# Side-chain edits to a nanobody against UPF0102 protein HI_1656

The target was UPF0102 protein HI_1656 from Pasteurellales: MFSLKRQQGASFEHQARLFLESKGLIFIAANQNFKCGELDLIMNDKETIVFVEVRQRSHSAYGSAIESVDWRKQQKWLDAANLWLAKQNMSLEDANCRFDLIAFGKTPQDIQWIPNFLD

The starting nanobody, numbered sequentially along its chain, was: QVQLQESGGGLVQAGGSLRLSCTTSGFKRSILPVSWFRQAPGEEREFVGAIGRSGGLTDYADSVKGRFTISRDNAKNTFYLQMNSLKTEDTAVYYCARRVYDPGAPAKDVWGQGTQVTVSS

Predicted starting complex, target first:
């Protein structure tokens, strides 16, 4: 019997991974934590490293997590990605990478994938 | 290396409009946003807004939402700040900036030299 808390977190992140695998992406890592921030999901799309943010839309902010992003949160996400890339002897300036968003509604079936979210 | 240059500042009456430009050069091919900031005399530098490379992702400070719009022209490597319904409180030096992640170095912001915007009553 799974705890409700662990099941909810694993459900959305796991569903995002399964969805992206169904689109041909290959899993690299999840839940990478740094002092400056965290990385939810890291995938490989051929020769491109894909950093994936996984979110659930709030009821009061329908569409807002997709249409705008807090600049400070963006900076933390980029800083964390760069630290992870540094462990691979790369940097954000040189790596072949992109940043994608997966946003869920109320259920895992209500899923939106925005490739190149920070572009 | 990476350089940013603002232009388009000047004197404008309250209620008027002005468009600033930020011309960029020396960027490697990276997917990093460009941001606008401003600094009034005696105050800290304040975030105004930011835009991603494709133009689909924007963020604006509450004080400028609905009045300012950021856009880009990828062919010219130029970012724009369209300022409408200007107020005397918008008087400041305006800067564009981008974060840079050089190998083996701490992350840092690279700034332009700034352009003065003065809004008269």
């Amino acid at each position: 019997m799974f705890s409700l808390k662990r099941q909810q977190g694993a459900s959305f992140e796991h569903q995002a991974r399964l969805f992206l695998e169904s689109k041909g992406l290959i899993f690299i890592a999840a839940n990478q934590n740094f002092k400056c921030g965290e990385l939810d999901l890291i995938m490989n799309d051929k020769e491109t490293i894909v950093f994936v943010e996984v979110r659930q839309r709030s009821h009061s902010a329908y569409g807002s997590a997709i249409e705008s992003v807090d600049w400070r949160k963006q900076q933390k996400w980029l800083d964390a990605a760069n630290l992870w890339l540094a462990k691979q002897n790369m940097s954000l300036e040189d790596a072949n990478c992109r940043f994608d968003l997966i946003a869920f509604g109320k259920t895992p079936q209500d899923i939106q994938w925005i490739p190149n979210f920070l572009d | 290396q990476v350089q940013l240059q603002e232009s388009g500042g000047g004197l404008v009456q309250a209620g008027g409009s002005l468009r600033l430009s930020c011309t960029t050069s020396g960027f490697k091919r990276s997917i990093l946003p460009v941001s606008w900031f401003r600094q009034a005399p005696g105050e800290e530098r304040e975030f105004v807004g930011a835009i991603g490379r494709s133009g689909g992702l924007t963020d604006y400070a509450d004080s400028v939402k609905g009045r300012f719009t950021i856009s880009r022209d990828n062919a010219k490597n130029t970012f724009y700040l369209q300022m409408n319904s200007l107020k005397t409180e918008d008087t400041a030096v305006y800067y564009c900036a981008r974060r840079v992640y050089d190998p083996g170095a701490p992350a840092k912001d690279v700034w332009g030299q700034g352009t003065q915007v003065t809004v008269s009553s």

Every structure and binding outcome here was computed, not measured.

## Step 1: I to N at position 31, G to S at 56, P to A at 103

Versus the starting design, this variant was predicted to bind about equally well. In CDR1, N31 kept isoleucine's contact with target D119 and added a hydrogen bond. S56 stayed peripheral, while A103 in CDR3 gave up proline's packing against target S91. Small gains and losses may have cancelled, and the start remained the current lead.

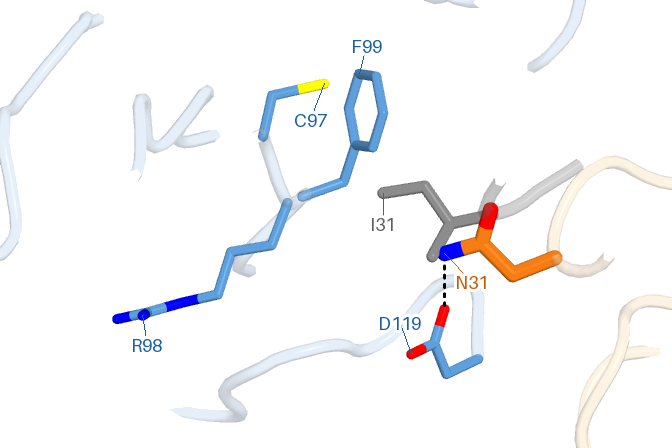
I to N at position 31 near target C97, F99 and D119, with the old side chain gray, the new one orange and target residues blue. Throughout, dashed lines are the polar contacts of just the one model drawn; the text follows the consensus of the predictions, so the two can differ.

## Step 2: R to Y at position 53

With this CDR2 edit, the modelled complex stayed about as stable as the current lead's. Tyrosine still rested against target D119 but could not form arginine's salt bridge, suggesting that the charge pair was dispensable. The edit was not kept.

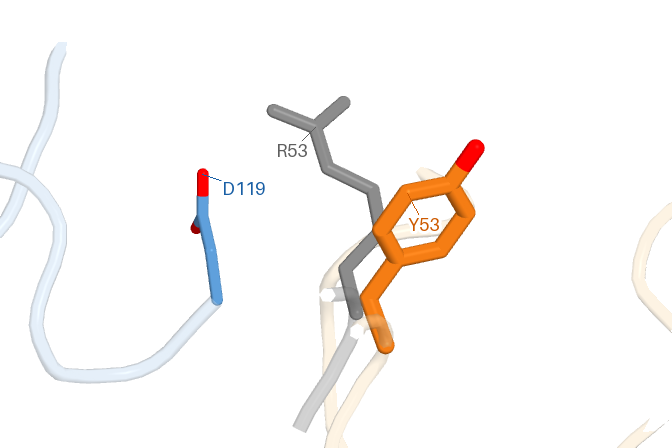
R to Y at position 53, beside target D119.

## Step 3: L to I at position 57, T to N at 58, D to N at 109

With the current lead as the baseline, these edits left predicted affinity about level and were set aside. In CDR2, I57 retained leucine's hydrophobic contacts with target F117 and L118, exchanging V69 for Q74. Binder positions 58 and 109 only grazed the target before and after.

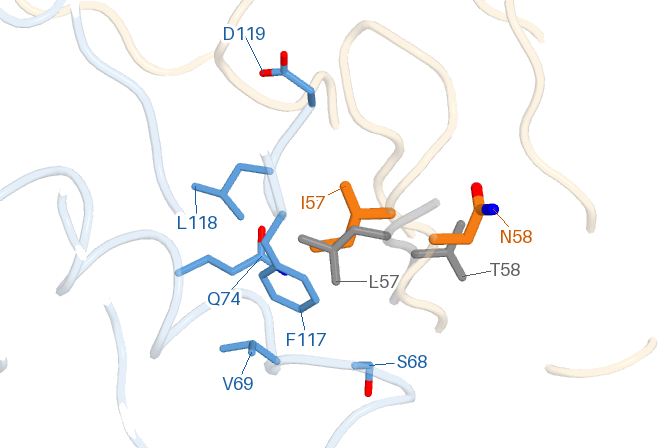
L to I at position 57 and T to N at 58, near target V69, Q74, F117 and L118.

## Step 4: L to E at position 57

This edit weakened the predicted interaction relative to the current lead and was dropped. Glutamate still reached target V69 but lost F117 and L118. A charged group probably suited that hydrophobic patch less than leucine or isoleucine did.

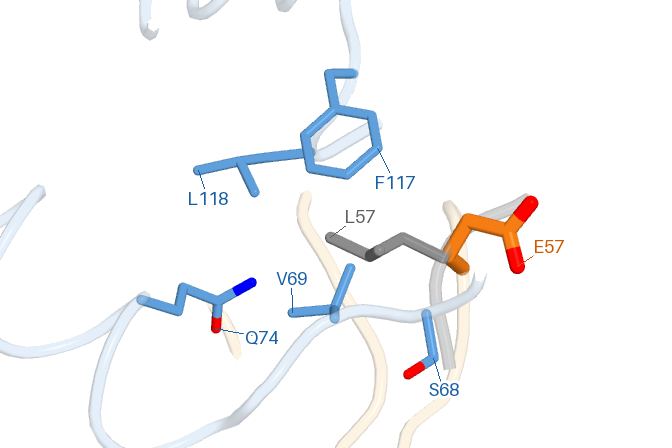
L to E at position 57, with target V69, F117 and L118.

## Step 5: I to S at position 31

Compared with the current lead, serine produced roughly equivalent predicted binding and was not adopted. The smaller side chain lost isoleucine's contact with target D119 and found no lasting replacement, so that contact apparently contributed little.

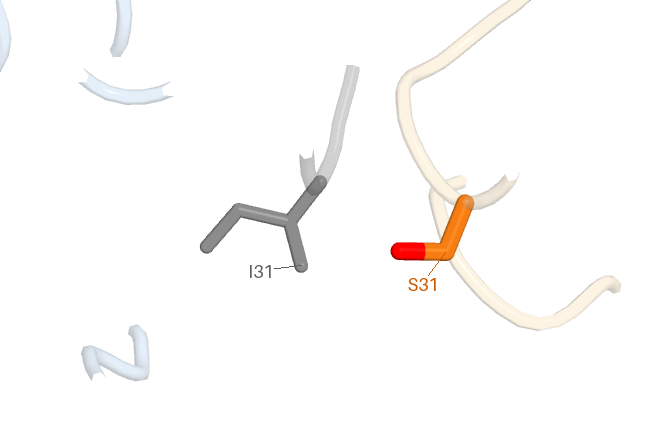
I to S at position 31, with the old binder laid onto the new pose.

## Step 6: R to W at position 53

Versus the current lead, this variant was predicted to be the stronger binder. Arginine had engaged only target D119. Tryptophan hydrogen-bonded to that residue, nestled against target L78, L92, F99 and L118, and made a backbone hydrogen bond to target Q74.

Its large ring system probably filled a hydrophobic pocket that neither arginine nor tyrosine had exploited, outweighing packing lost at binder L32 and L57. This variant became the current lead.

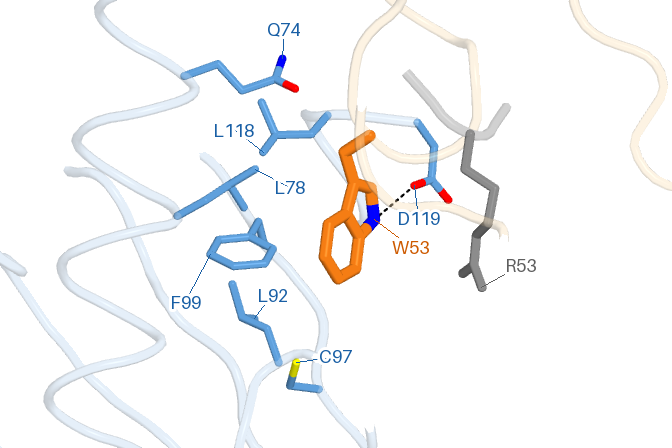
R to W at position 53, among target Q74, L78, L92, F99, L118 and D119.

## Step 7: R to H at position 29, Y to H at 101, P to H at 103

After these edits, the modelled complex held about as well as the current lead's, and none was kept. In CDR1, H29 lost arginine's hydrogen bonds to the backbone of target L92 and A95. In CDR3, H101 preserved tyrosine's contacts with target D79, N82 and L92, though not L78 or E93. Binder H103 added target A86 to proline's contact with S91, perhaps offsetting those losses.

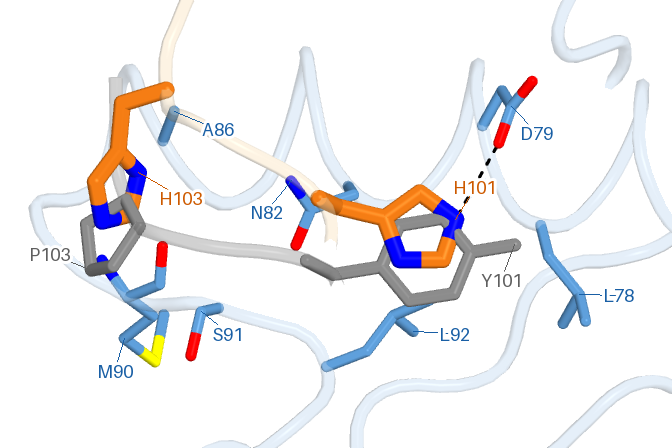
Y to H at position 101 and P to H at 103, near target D79, N82, A86, S91 and L92.

## Step 8: R to N at position 99

With the current lead as the baseline, this CDR3 edit sharply lowered predicted affinity and was discarded. Arginine had formed a salt bridge with target D79, which short, neutral asparagine could not supply. The variant could not be placed reliably on the target, so its contacts were unknown.

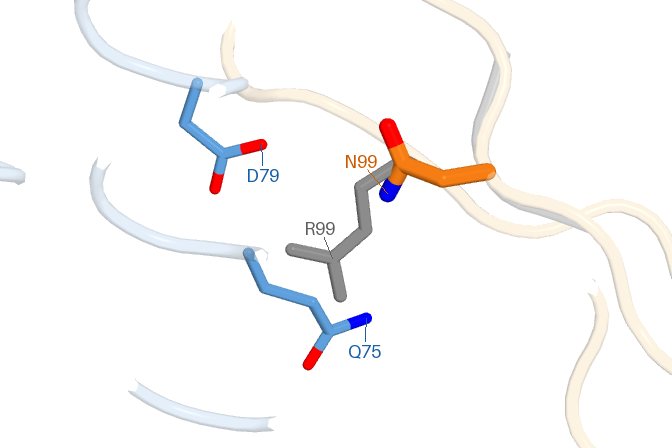
R to N at position 99, laid onto the earlier design's pose beside target Q75 and D79.

## Step 9: G to A at position 52

This CDR2 edit weakened the computed interaction, leaving the current lead in place. Glycine had only brushed target Q74. Alanine gained contact with target L118, but neighboring binder W53 lost its hold on target Q74, L78 and L92. Even a methyl group may have crowded this spot.

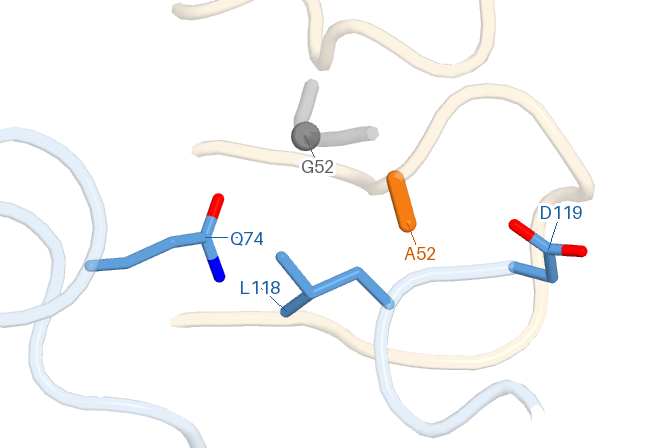
G to A at position 52, near target Q74, L118 and D119.

## Step 10: Y to T at position 101

Compared with the current lead, threonine produced far looser predicted binding and was rejected. Tyrosine had lain against target L78, D79, N82 and L92, hydrogen-bonding to D79 and, through its backbone, to E93. No dependable arrangement emerged for the variant. Since histidine had been tolerated alongside other edits, a polar ring's reach seemed to matter.

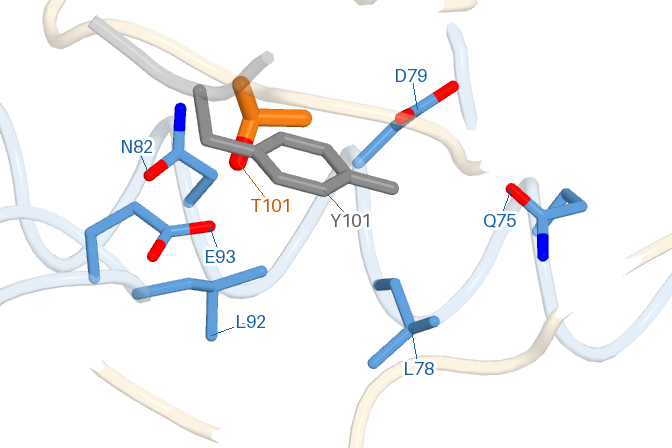
Y to T at position 101, with target L78, D79, N82, L92 and E93.

## Step 11: G to L at position 52

Versus the current lead, the leucine variant was expected to be the weaker binder and was dropped. Leucine pressed against target Q74, which glycine had hardly reached. No contacts were lost elsewhere, so contacts alone did not explain the decline.

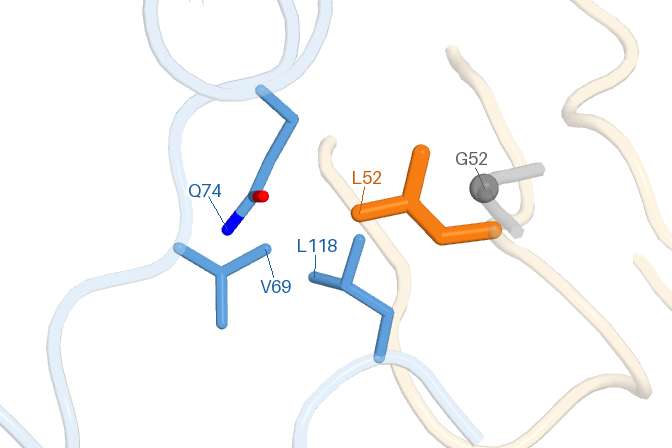
G to L at position 52, near target V69, Q74 and L118.

## Step 12: R to L at position 29

Owing to this edit, the modelled complex weakened greatly, and the current lead stood. Arginine had hydrogen-bonded to the backbone of target L92 and A95 and leaned on E93. Leucine made no persistent contact, and binder W53 and S54 lost contacts too.

Histidine had also forfeited those hydrogen bonds in step 7, so their loss was probably not the whole explanation. Its polarity or the accompanying edits may have compensated.

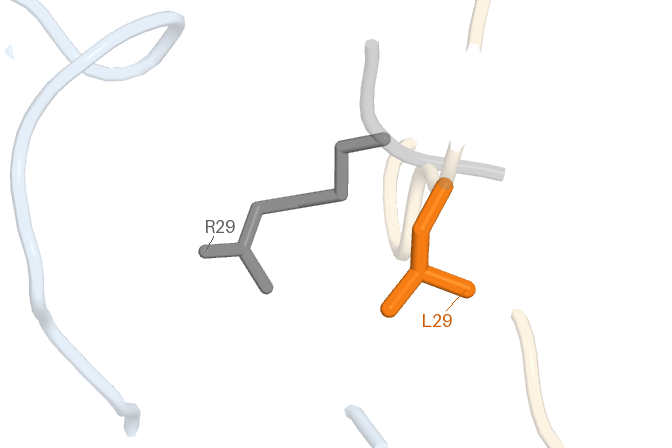
R to L at position 29, with the old binder laid onto the new pose.

## Step 13: R to F at position 99

Against the current lead, phenylalanine lowered predicted affinity steeply and was rejected. The variant had no trustworthy bound structure. Aromatic bulk had served no better than asparagine, pointing to arginine's charge pairing with target D79 as the likely requirement.

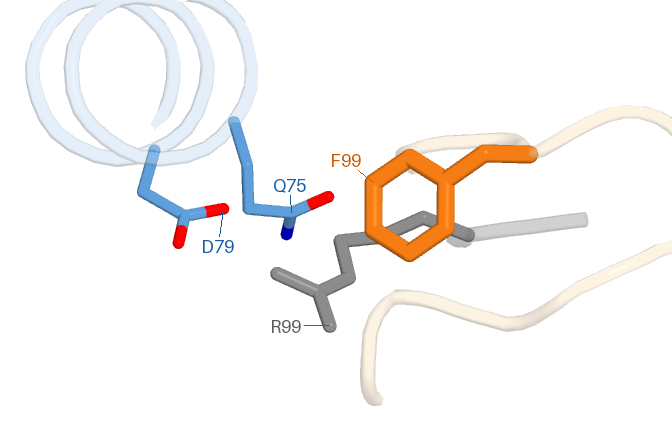
R to F at position 99, beside target Q75 and D79.

## Step 14: A to Q at position 50, S to K at 54, G to Y at 56

Together, these CDR2 edits weakened the predicted interaction, so the current lead remained. Binder Q50 kept alanine's contact with target W71 and hydrogen-bonded to Q74. Binder K54 lost serine's contact with target D119, while Y56 reached target I66. The nanobody shifted, and its W53 lost contacts with target Q74, L78 and L92, a plausible cost that could not be assigned to one edit.

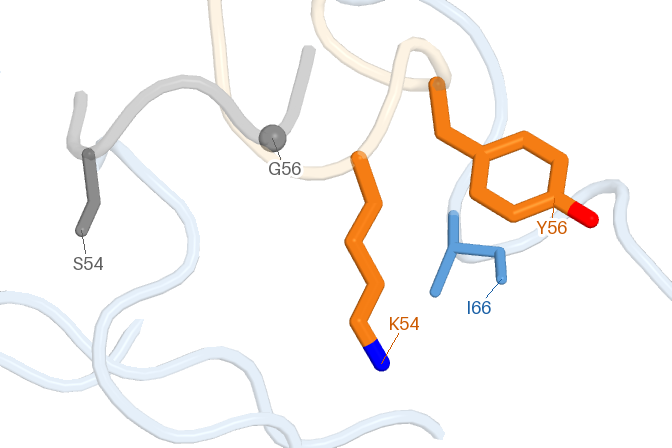
G to Y at position 56 and S to K at 54, with target I66.

## Step 15: G to H at position 52

Compared with the current lead, histidine produced looser computed binding and was not kept. It packed against target Q74 and hydrogen-bonded to it, while binder W53 lost its own bond to that residue. Alanine, leucine and histidine had all trailed glycine, suggesting a need for its small size or backbone flexibility.

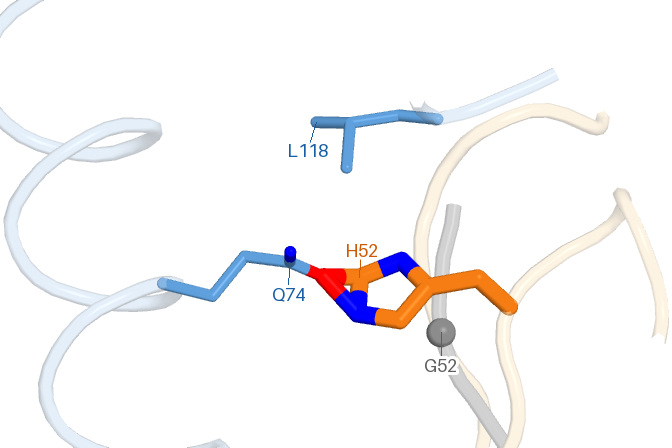
G to H at position 52, beside target Q74 and L118.

## Step 16: G to N at position 56

Versus the current lead, this variant was predicted to bind more weakly and was set aside. Glycine had skimmed target L118 and D119, whereas asparagine skimmed E67. Such faint contacts offered no clear explanation.

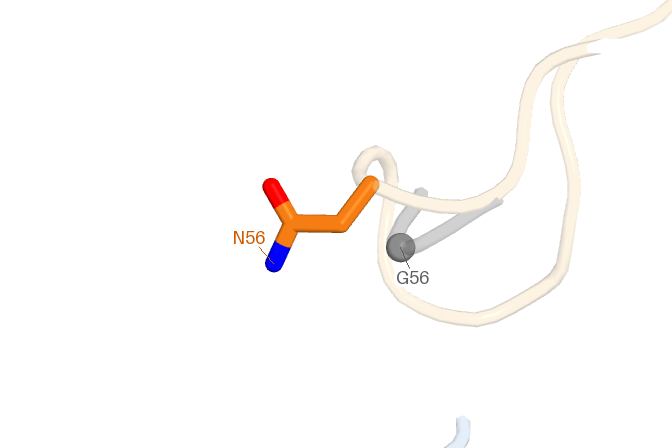
G to N at position 56, with the old binder laid onto the new pose.

## Step 17: V to D at position 100

Owing to this CDR3 edit, the modelled complex strengthened, and the variant became the current lead. Valine had scarcely met target E93, and aspartate put a like charge near it, which would normally repel. However, binder R29 gained a backbone hydrogen bond to target E93, so the benefit may have been indirect.

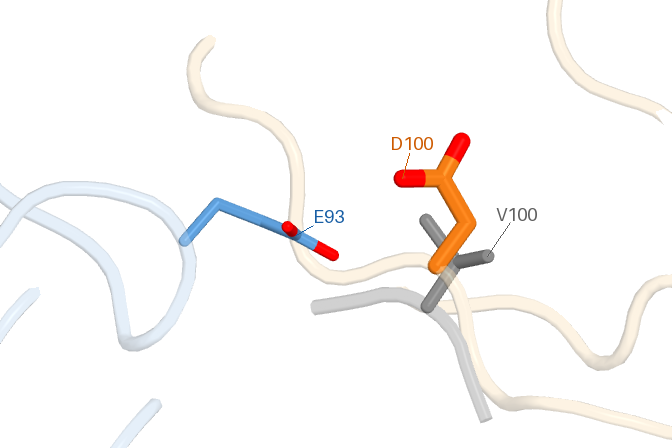
V to D at position 100, beside target E93.

## Step 18: A to V at position 50, D to G at 102, A to L at 105

With the current lead as the baseline, these edits raised predicted affinity and were carried forward. In CDR3, L105 reached L83 and A86 on a target helix, where alanine had made no stable contact, while position 102 remained marginal. Binder V50 kept alanine's contact with target W71, although framework F47 lost its own. The added hydrophobic packing was a plausible contributor, but no edit was tested alone.

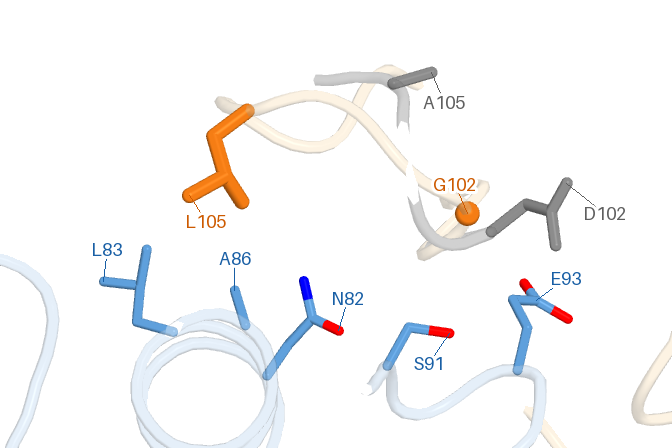
A to L at position 105 and D to G at 102, near target L83, A86, S91 and E93.

## The resulting design

The best design combined R to W at position 53, V to D at 100 and the three edits of step 18. It was predicted to bind far better than the start, with a confidently modelled interface.

Its sequence was: QVQLQESGGGLVQAGGSLRLSCTTSGFKRSILPVSWFRQAPGEEREFVGVIGWSGGLTDYADSVKGRFTISRDNAKNTFYLQMNSLKTEDTAVYYCARRDYGPGLPAKDVWGQGTQVTVSS

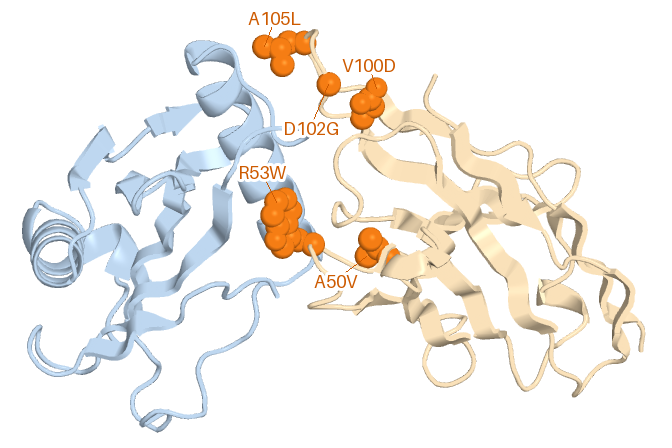
The whole final complex, with the target pale blue, the binder pale orange and side chains that differ from the start as orange spheres.

## What this target wanted from a binder

The predictions favored tryptophan at binder position 53, against target L78, L92, F99 and L118, and arginine at 99, opposite target D79. They also favored a polar aromatic ring at 101 and arginine at 29, near the target's backbone at L92 and A95. Aspartate at 100 helped, as did valine at 50, glycine at 102 and leucine at 105 as a group.

The predictions argued against replacing glycine at 52, removing the charge at 99, or placing threonine at 101, leucine at 29 or asparagine at 56. Position 57 fared better with a hydrophobic side chain than with glutamate, while position 31 tolerated change.